# Designing a minibinder against an acylphosphatase

A tryptophan on a helix is the most distinctive residue of this site on the acylphosphatase of Saccharopolyspora erythraea. Around it lie a second tryptophan, two glycine-containing loops and several charged side chains.

The target sequence: MVTDAQQARLTAWVHGRVQGVGFRWWTRARALELGLAGSATNLPGNRVEVVAEGPRESCERLLEALRSPDTPGDVDHVAEQWSEPKGGLTGFVER

The starting design, a minibinder of 64 residues: SGPPTEEERRQRSEPALSIIGEIRYLIRKLRENRGSGDAEKYARKLRSAIRLLKILISMLKAMA

Predicted structure:
């Protein structure tokens, strides 16, 4: 029986043709399906910053999705950073 | 590389318009890359974009 899931915070910077193509909406939909809280934010330099908090395994599934051929646009590279969860996030928002 | 135009900002704030724009882009890329190794990549992305648009339209209809 699986009793507890380790909580994690994923910060991913997605580089590529990922703005104006539905990428943040797609990411939000994936994150909500996984039960993750956080945000997807357009940044300068053709990047989207994805912050997700929740079970470590779910964050890993989201990262896999961001690197998959199923994304809108064209992902060139995803930089990842893992950290301790901070809490205080509700829902998943596009910025 | 300059700041986005007002039209570009509107496209970023409207997921349906963004997905439609992506579909138009992918059709162009398929046409440009006919017979090349990249054609299958663009065809897969086009099918996925059409599926996403159908999902969004279905969600909007369900809200009515």
């Amino acid at each position: 029986m699986v009793t507890d899931a380790q909580q994690a915070r994923l910060t991913a910077w997605v580089h590529g043709r990922v703005q104006g193509v539905g990428f943040r909406w797609w990411t939000r939909a994936r994150a909500l399906e996984l039960g993750l809280a956080g945000s997807a934010t357009n940044l300068p330099g053709n990047r989207v910053e994805v912050v997700a908090e929740g079970p470590r395994e779910s964050c890993e599934r989201l990262l896999e999705a961001l690197r998959s051929p199923d994304t809108p646009g064209d992902v060139d590279h995803v930089a990842e950073q893992w950290s301790e969860p901070k809490g205080g996030l509700t829902g998943f928002v596009e910025r | 590389s300059g700041p986005p135009t007002e039209e570009e900002r509107r496209q970023r704030s409207e997921p349906a318009l963004s997905i439609i724009g992506e579909i138009r882009y992918l059709i162009r890329k398929l046409r440009e890359n006919r017979g090349s190794g990249d054609a299958e990549k663009y065809a897969r992305k086009l099918r996925s974009a059409i599926r996403l648009l159908k999902i969004l339209i279905s969600m909007l209809k369900a809200m009515a």

All structures and binding effects described here are computed, and none is measured. The binder meets the target with two helices, and each step makes one or more substitutions in the running best.

## 1. S18E

Binder S18, on the first helix, rests against target loop residues G20 and V21. If S18E is tested, it should come out far ahead of the starting design.

The glutamate keeps those contacts and adds a hydrogen bond to the target's G22 backbone and a salt bridge to its R24. An acidic side chain probably suits this spot, with loop backbone and a positive charge close by. S18E is carried forward.

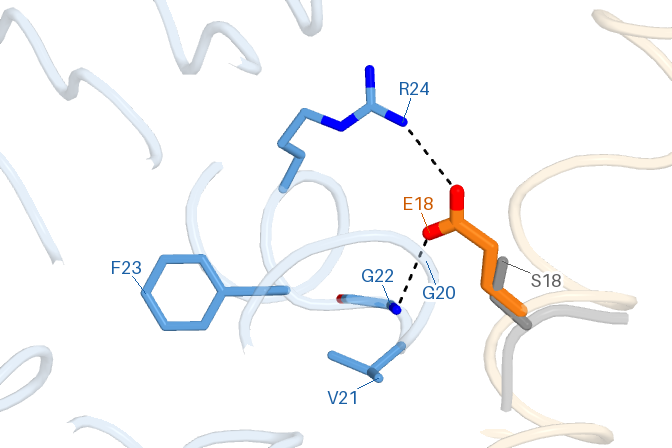
S18E is shown beside target G20, V21, G22 and R24, with the old side chain gray, the new one orange and target residues blue. The close-ups each come from a single predicted structure, whose polar contacts are dashed; the description keeps to bonds found in a majority of the models.

## 2. D38L/S48N

Neither D38 nor S48, on the binder's second helix, touches the target consistently. With D38L/S48N, binding is expected to increase relative to the running best.

N48 hydrogen-bonds to target D70, while L38 finds no lasting partner. Binder K41 now pairs with target D74, and binder R44 pairs with target D70 and leans on P69. A better polar fit to this acidic loop may explain the gain, though neither substitution is tried alone. Both are kept.

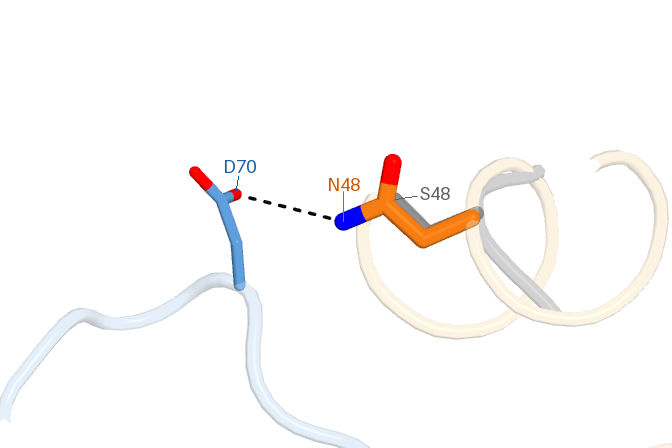
S48N is shown with target D70.

## 3. E18D/E22I

Binder E18 engages target G20 to G22 and R24. Binder E22, one turn along, pairs with target R17, touches V21 and hydrogen-bonds to the G73 backbone. Following E18D/E22I, the binder is predicted to bind far more weakly.

No reliable bound arrangement emerges. Isoleucine cannot make glutamate's polar interactions and aspartate has less reach, but this step cannot separate their effects.

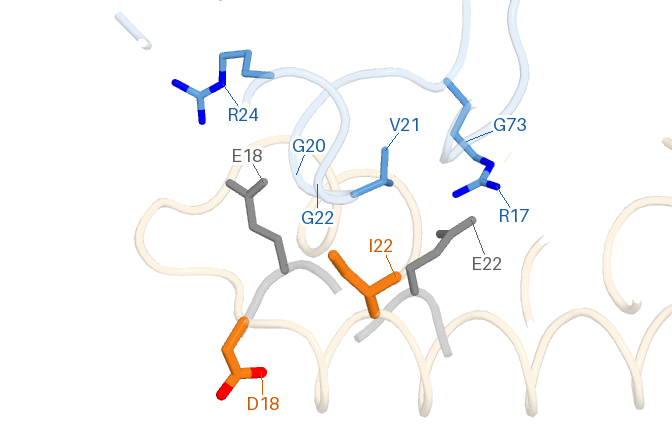
E18D/E22I is laid onto the earlier design's pose near target R17, V21, R24 and G73.

## 4. E18S/L52F/M59F

Binder E18 bonds to target G22 and R24. On the second helix, L52 lies against target W25 and W26, and M59 against W25. E18S/L52F/M59F is predicted to render the binder less potent at binding.

Both phenylalanines keep the tryptophan contacts, and F52 also reaches target A29, but serine gives up both polar bonds. Given step 1, the reversal at position 18 is the likely cost.

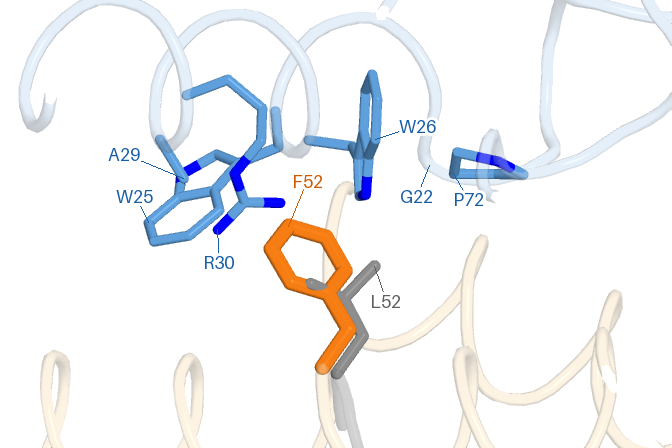
L52F is shown among target W25, W26, A29 and R30.

## 5. R12V/I19F/L52H

The binder is changed by R12V/I19F/L52H. R12 has no regular partner on the target, I19 only grazes target V21 and G22, and L52 meets both tryptophans. What is predicted to follow is enhanced binding.

F19 settles against target G22, W25 and P72, H52 keeps both tryptophan contacts, and V12 stays unengaged. Binder M59 loses touch with target W25. The phenyl ring plausibly fills space between the target's helix and loops, although the credit belongs to the three substitutions together. All are carried forward.

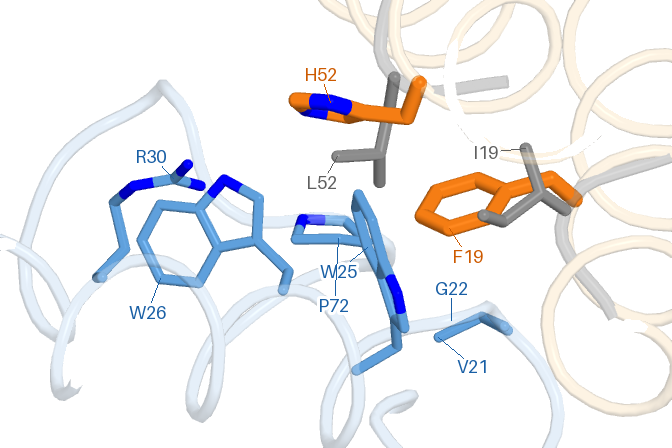
L52H and I19F are shown with target G22, W25, W26 and P72.

## 6. H52N

Binder H52 sits against target W25 and W26. If H52N is tested, it should come out about level with the running best.

Asparagine retains only the W25 contact, which suggests that neither a ring at this position nor contact with target W26 is essential. The running best keeps H52.

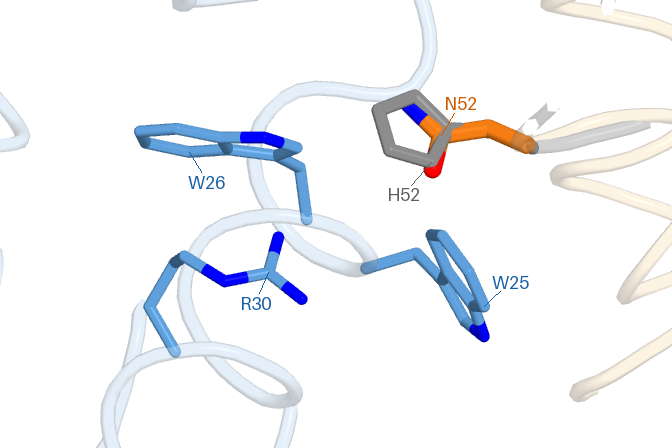
H52N is shown beside target W25, W26 and R30.

## 7. E18F/Y25W/K45Y

Binder E18 pairs with target R24, and binder Y25 lies against target R17. K45, on the binder's second helix, hydrogen-bonds to the backbone of target P69, T71 and G73. With E18F/Y25W/K45Y, binding is expected to fall steeply.

The variant cannot be placed on the target with any certainty. Trading two charged, hydrogen-bonding side chains for rings probably removes polar anchors, and the added bulk may crowd the interface.

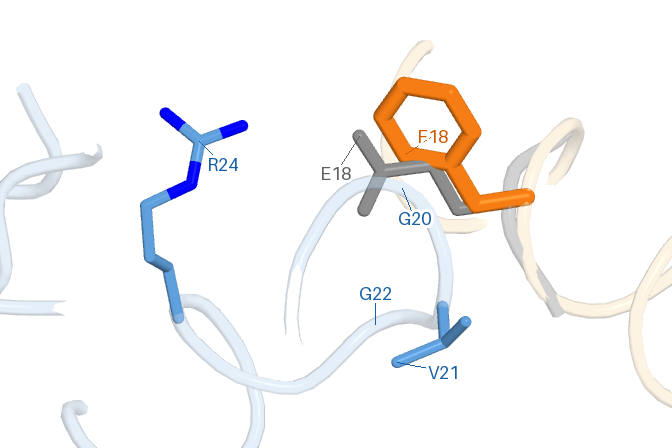
E18F is laid onto the earlier design's pose beside target G20, V21, G22 and R24.

## 8. P15E

P15, on the binder's first helix, rests on target W25. Following P15E, the binder is predicted to bind more weakly.

The glutamate still touches W25 but also comes up against target E94, and binder N48 loses its bond to target D70. Repulsion between the neighbouring acids is a likely cause, whereas proline offers the tryptophan a compact, uncharged surface.

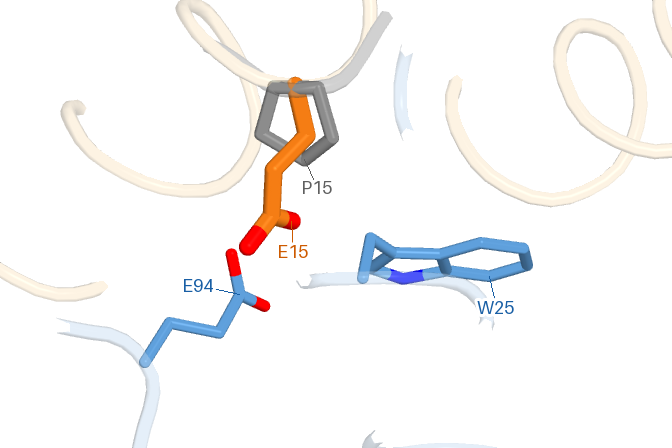
P15E is shown with target W25 and E94.

## 9. R44K/K45R/H52L

Binder R44 pairs with target D70, K45 bonds to the backbone of the same loop, and H52 meets the target's tryptophans. R44K/K45R/H52L is expected to make the design a less potent binder.

K44 has no stable contact, and L52 touches only target W25. R45 bonds to target G73 and D74 but approaches the positive R17. Binder K41, N48 and I55 also lose contacts. Arginine may fit the loop less well than lysine at position 45, though the other substitutions could contribute.

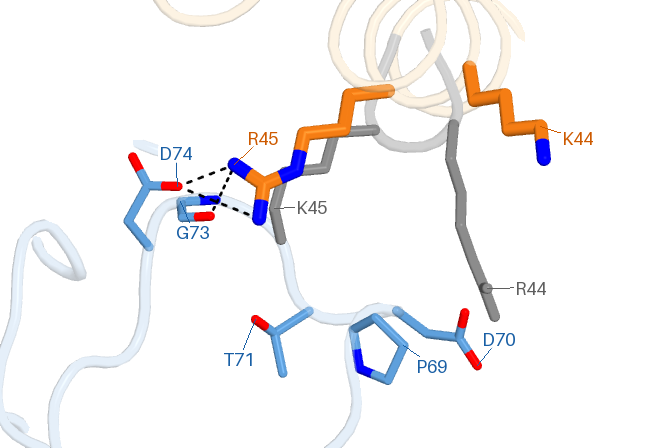
K45R and R44K are shown with target P69, D70, T71, G73 and D74.

## 10. E22D

E22D shortens the binder acid that contacts target R17, V21 and the G73 backbone. The predicted result is essentially no net effect on binding.

Aspartate keeps the salt bridge and the V21 contact but drops the backbone hydrogen bond. The charge pair therefore seems to matter more than that bond. E22 stays.

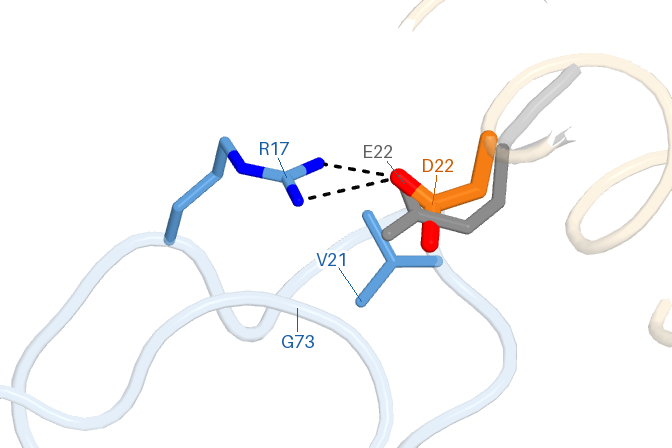
E22D is shown with target R17, V21 and G73.

## 11. Y25R/K45R/H52L

Binder Y25 covers target R17, K45 bonds to the target's loop backbone, and H52 touches its tryptophans. If Y25R/K45R/H52L is tested, it should come out behind the running best.

Both new arginines pair with target D74, which binder K41 gives up, and L52 keeps the tryptophan contacts. Binder R25 puts positive charge beside target R17, R45 misses target P69, and E18 and E22 each lose a polar interaction. Repulsion and disturbed bonds probably outweigh the new salt bridges.

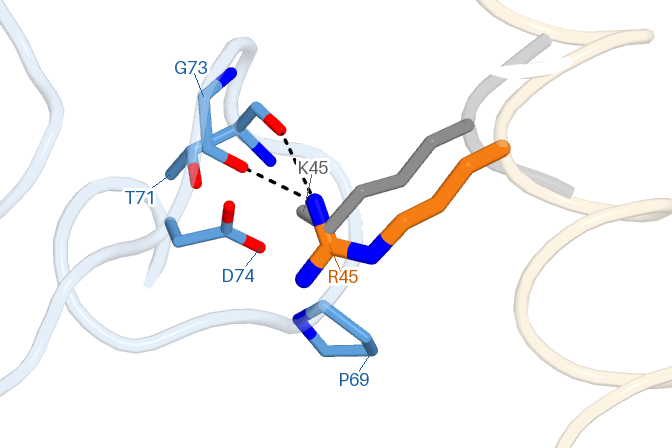
K45R is shown beside target P69, T71, G73 and D74.

## 12. P15W/E22Q/I55V

Binder P15 and I55 both touch target W25, while E22 pairs with target R17. For P15W/E22Q/I55V, binding is expected to decrease sharply.

W15 contacts target W25 and hydrogen-bonds to E94, but the smaller V55 scarcely reaches W25. Q22 offers target R17 only a neutral hydrogen bond, and binder E18 loses its salt bridge. Weaker charge pairing and thinner cover of the tryptophan may both contribute.

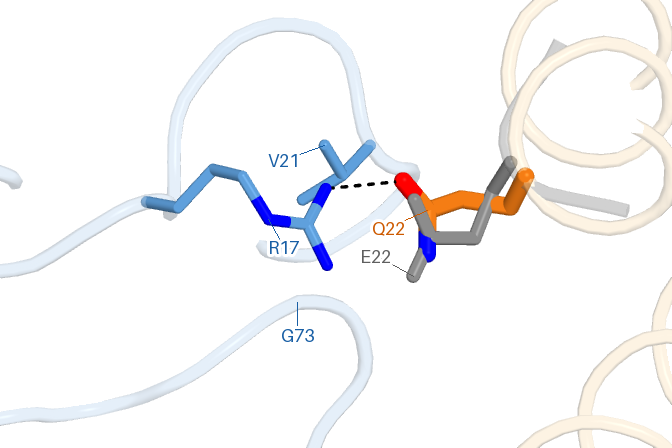
E22Q is shown with target R17, V21 and G73.

## 13. K45H/L56W

Binder K45 bonds to target P69, T71 and G73, and L56, further along the second helix, lies on target W25. Following K45H/L56W, predicted binding is much weaker.

H45 misses G73. W56 still touches the tryptophan, but binder F19 loses target W25 and P72, and N48 loses target D70. Histidine probably lacks the reach and charge that suit lysine to backbone carbonyls, and the bulky W56 may disturb the neighbouring fit.

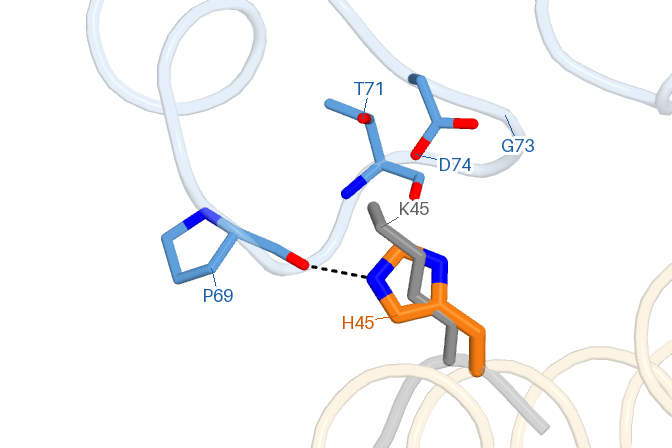
K45H is shown with target P69, T71, G73 and D74.

## 14. Y25E/K45L/H52N

Binder Y25, K45 and H52 contact the target's R17, loop backbone and tryptophans, respectively. Y25E/K45L/H52N is predicted to lower binding potency.

E25 forms no lasting contact, despite a charge opposite to that of target R17. L45, whose side chain cannot hydrogen-bond, only brushes the loop, and N52 touches target W25. Since H52N alone changes little, the loss probably arises at position 25, position 45 or both.

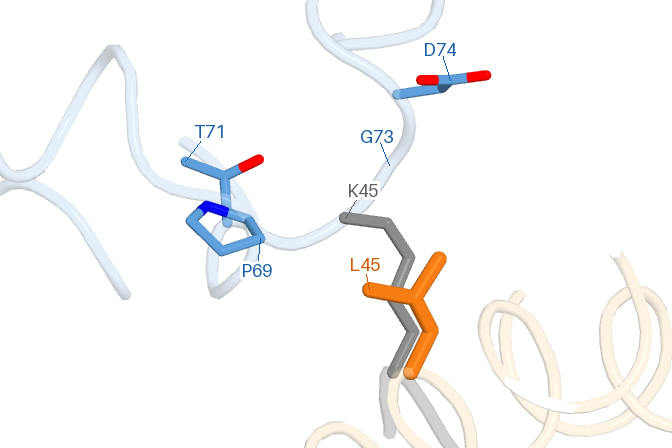
K45L is shown beside target P69, T71, G73 and D74.

## 15. Y25G

Y25G removes the binder ring that lies against target R17. What follows in the prediction is severely impaired binding.

No dependable complex is found, so contacts cannot explain the result. Glycine leaves no side chain to cover the arginine, and its flexibility may also destabilize the binder's first helix.

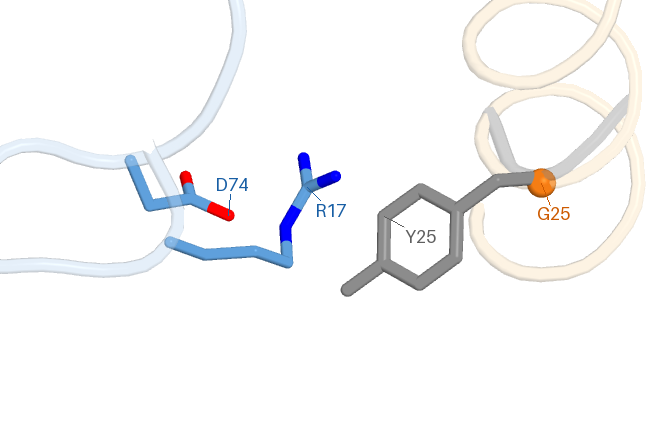
Y25G is laid onto the earlier design's pose near target R17 and D74.

## 16. E18D

Binder E18 touches target G20 and V21 and bonds to G22 and R24. If E18D is tested, it should finish roughly even with the running best.

Aspartate keeps the packing but neither polar bond. Serine has the same contacts and fares much worse in step 1, so negative charge may help even without a direct salt bridge. The result also points to E22I as the likelier liability in step 3. E18 stays.

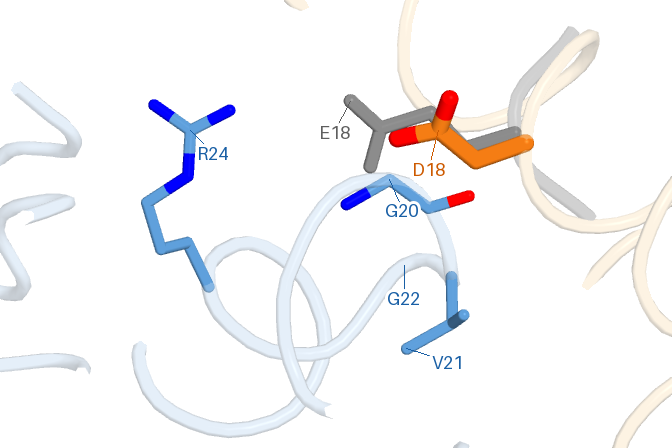
E18D is shown with target G20, V21, G22 and R24.

## 17. R44Y

Binder R44 forms a salt bridge with target D70. With R44Y, binding is expected to stay about level.

Tyrosine lies against target P69 and D70 and hydrogen-bonds to the latter, while binder N48 loses its own bond there. The new contacts seem to offset the lost ones. R44 is retained.

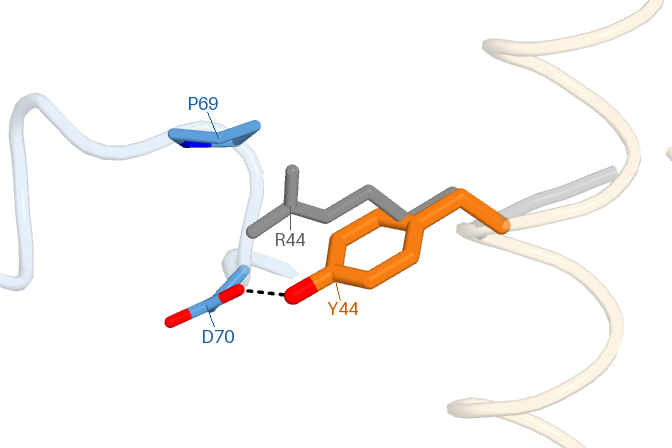
R44Y is shown with target P69 and D70.

## 18. L56Y

Binder L56 presses against target W25. Following L56Y, the binder is predicted to hold the target more weakly.

Tyrosine only skims W25, and binder F19 and H52 lose contact with it, although binder Q11 moves in. The larger, more polar ring probably upsets the way several side chains share the tryptophan.

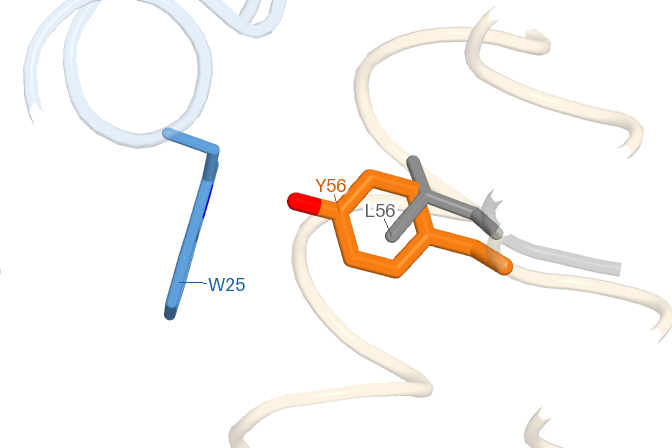
L56Y is shown beside target W25.

## 19. E22S/L56W

Binder E22 engages target R17, V21 and G73, and L56 touches target W25. E22S/L56W is predicted to render the binder far less potent at binding.

Serine keeps only the V21 contact. W56 touches target W25, but binder F19 and H52 no longer do. The missing salt bridge and crowding at the tryptophan are both plausible causes.

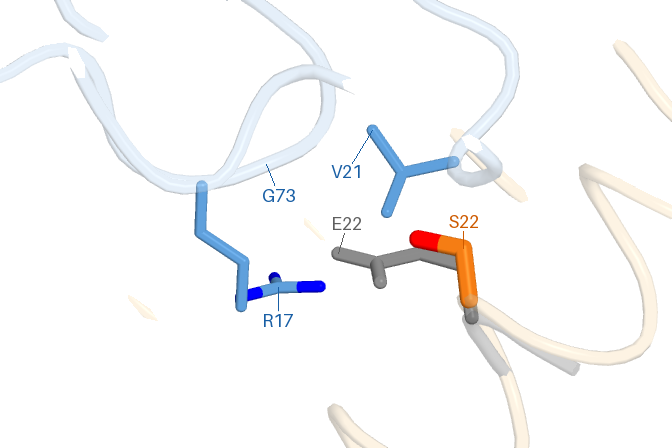
E22S is shown with target R17, V21 and G73.

## The overall best design

The best design is that of step 5, which carries R12V/S18E/I19F/D38L/S48N/L52H and is predicted to bind far better than the start.

Its sequence: SGPPTEEERRQVSEPALEFIGEIRYLIRKLRENRGSGLAEKYARKLRNAIRHLKILISMLKAMA

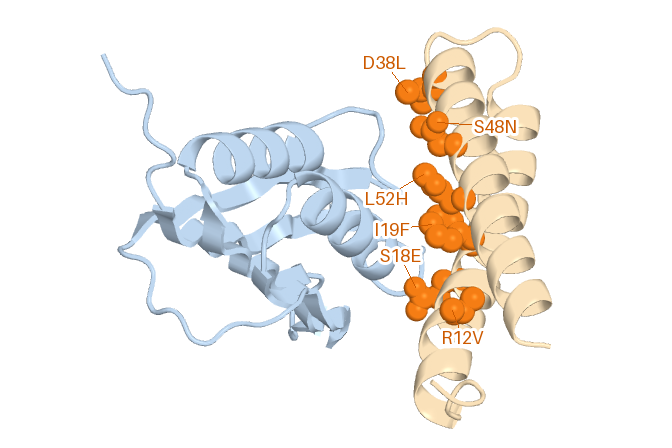
The final complex is shown with the target pale blue, the binder pale orange and the side chains that differ from the start as orange spheres.

## What this target wants from a binder

The predictions favor acids at binder positions 18 and 22, near target R24 and R17, with aspartate tolerated at either one. They favor tyrosine at position 25 against target R17, and lysine at 45 for the backbone of target P69, T71 and G73, although that lysine is only ever replaced alongside other substitutions.

Around target W25, they favor a close, largely nonpolar fit from binder P15, F19, I55 and L56, with the evidence for F19 and I55 coming from combined substitutions. Binder K41, R44 and N48 supply polar partners for target D74 and D70. Some latitude remains, as position 44 accepts tyrosine and position 52 accepts asparagine.

The predictions disfavor like charges beside target E94 or R17, loss of either binder acid, glycine at position 25 and large rings at 56, where extra bulk appears to cost other binder residues their contact with the tryptophan.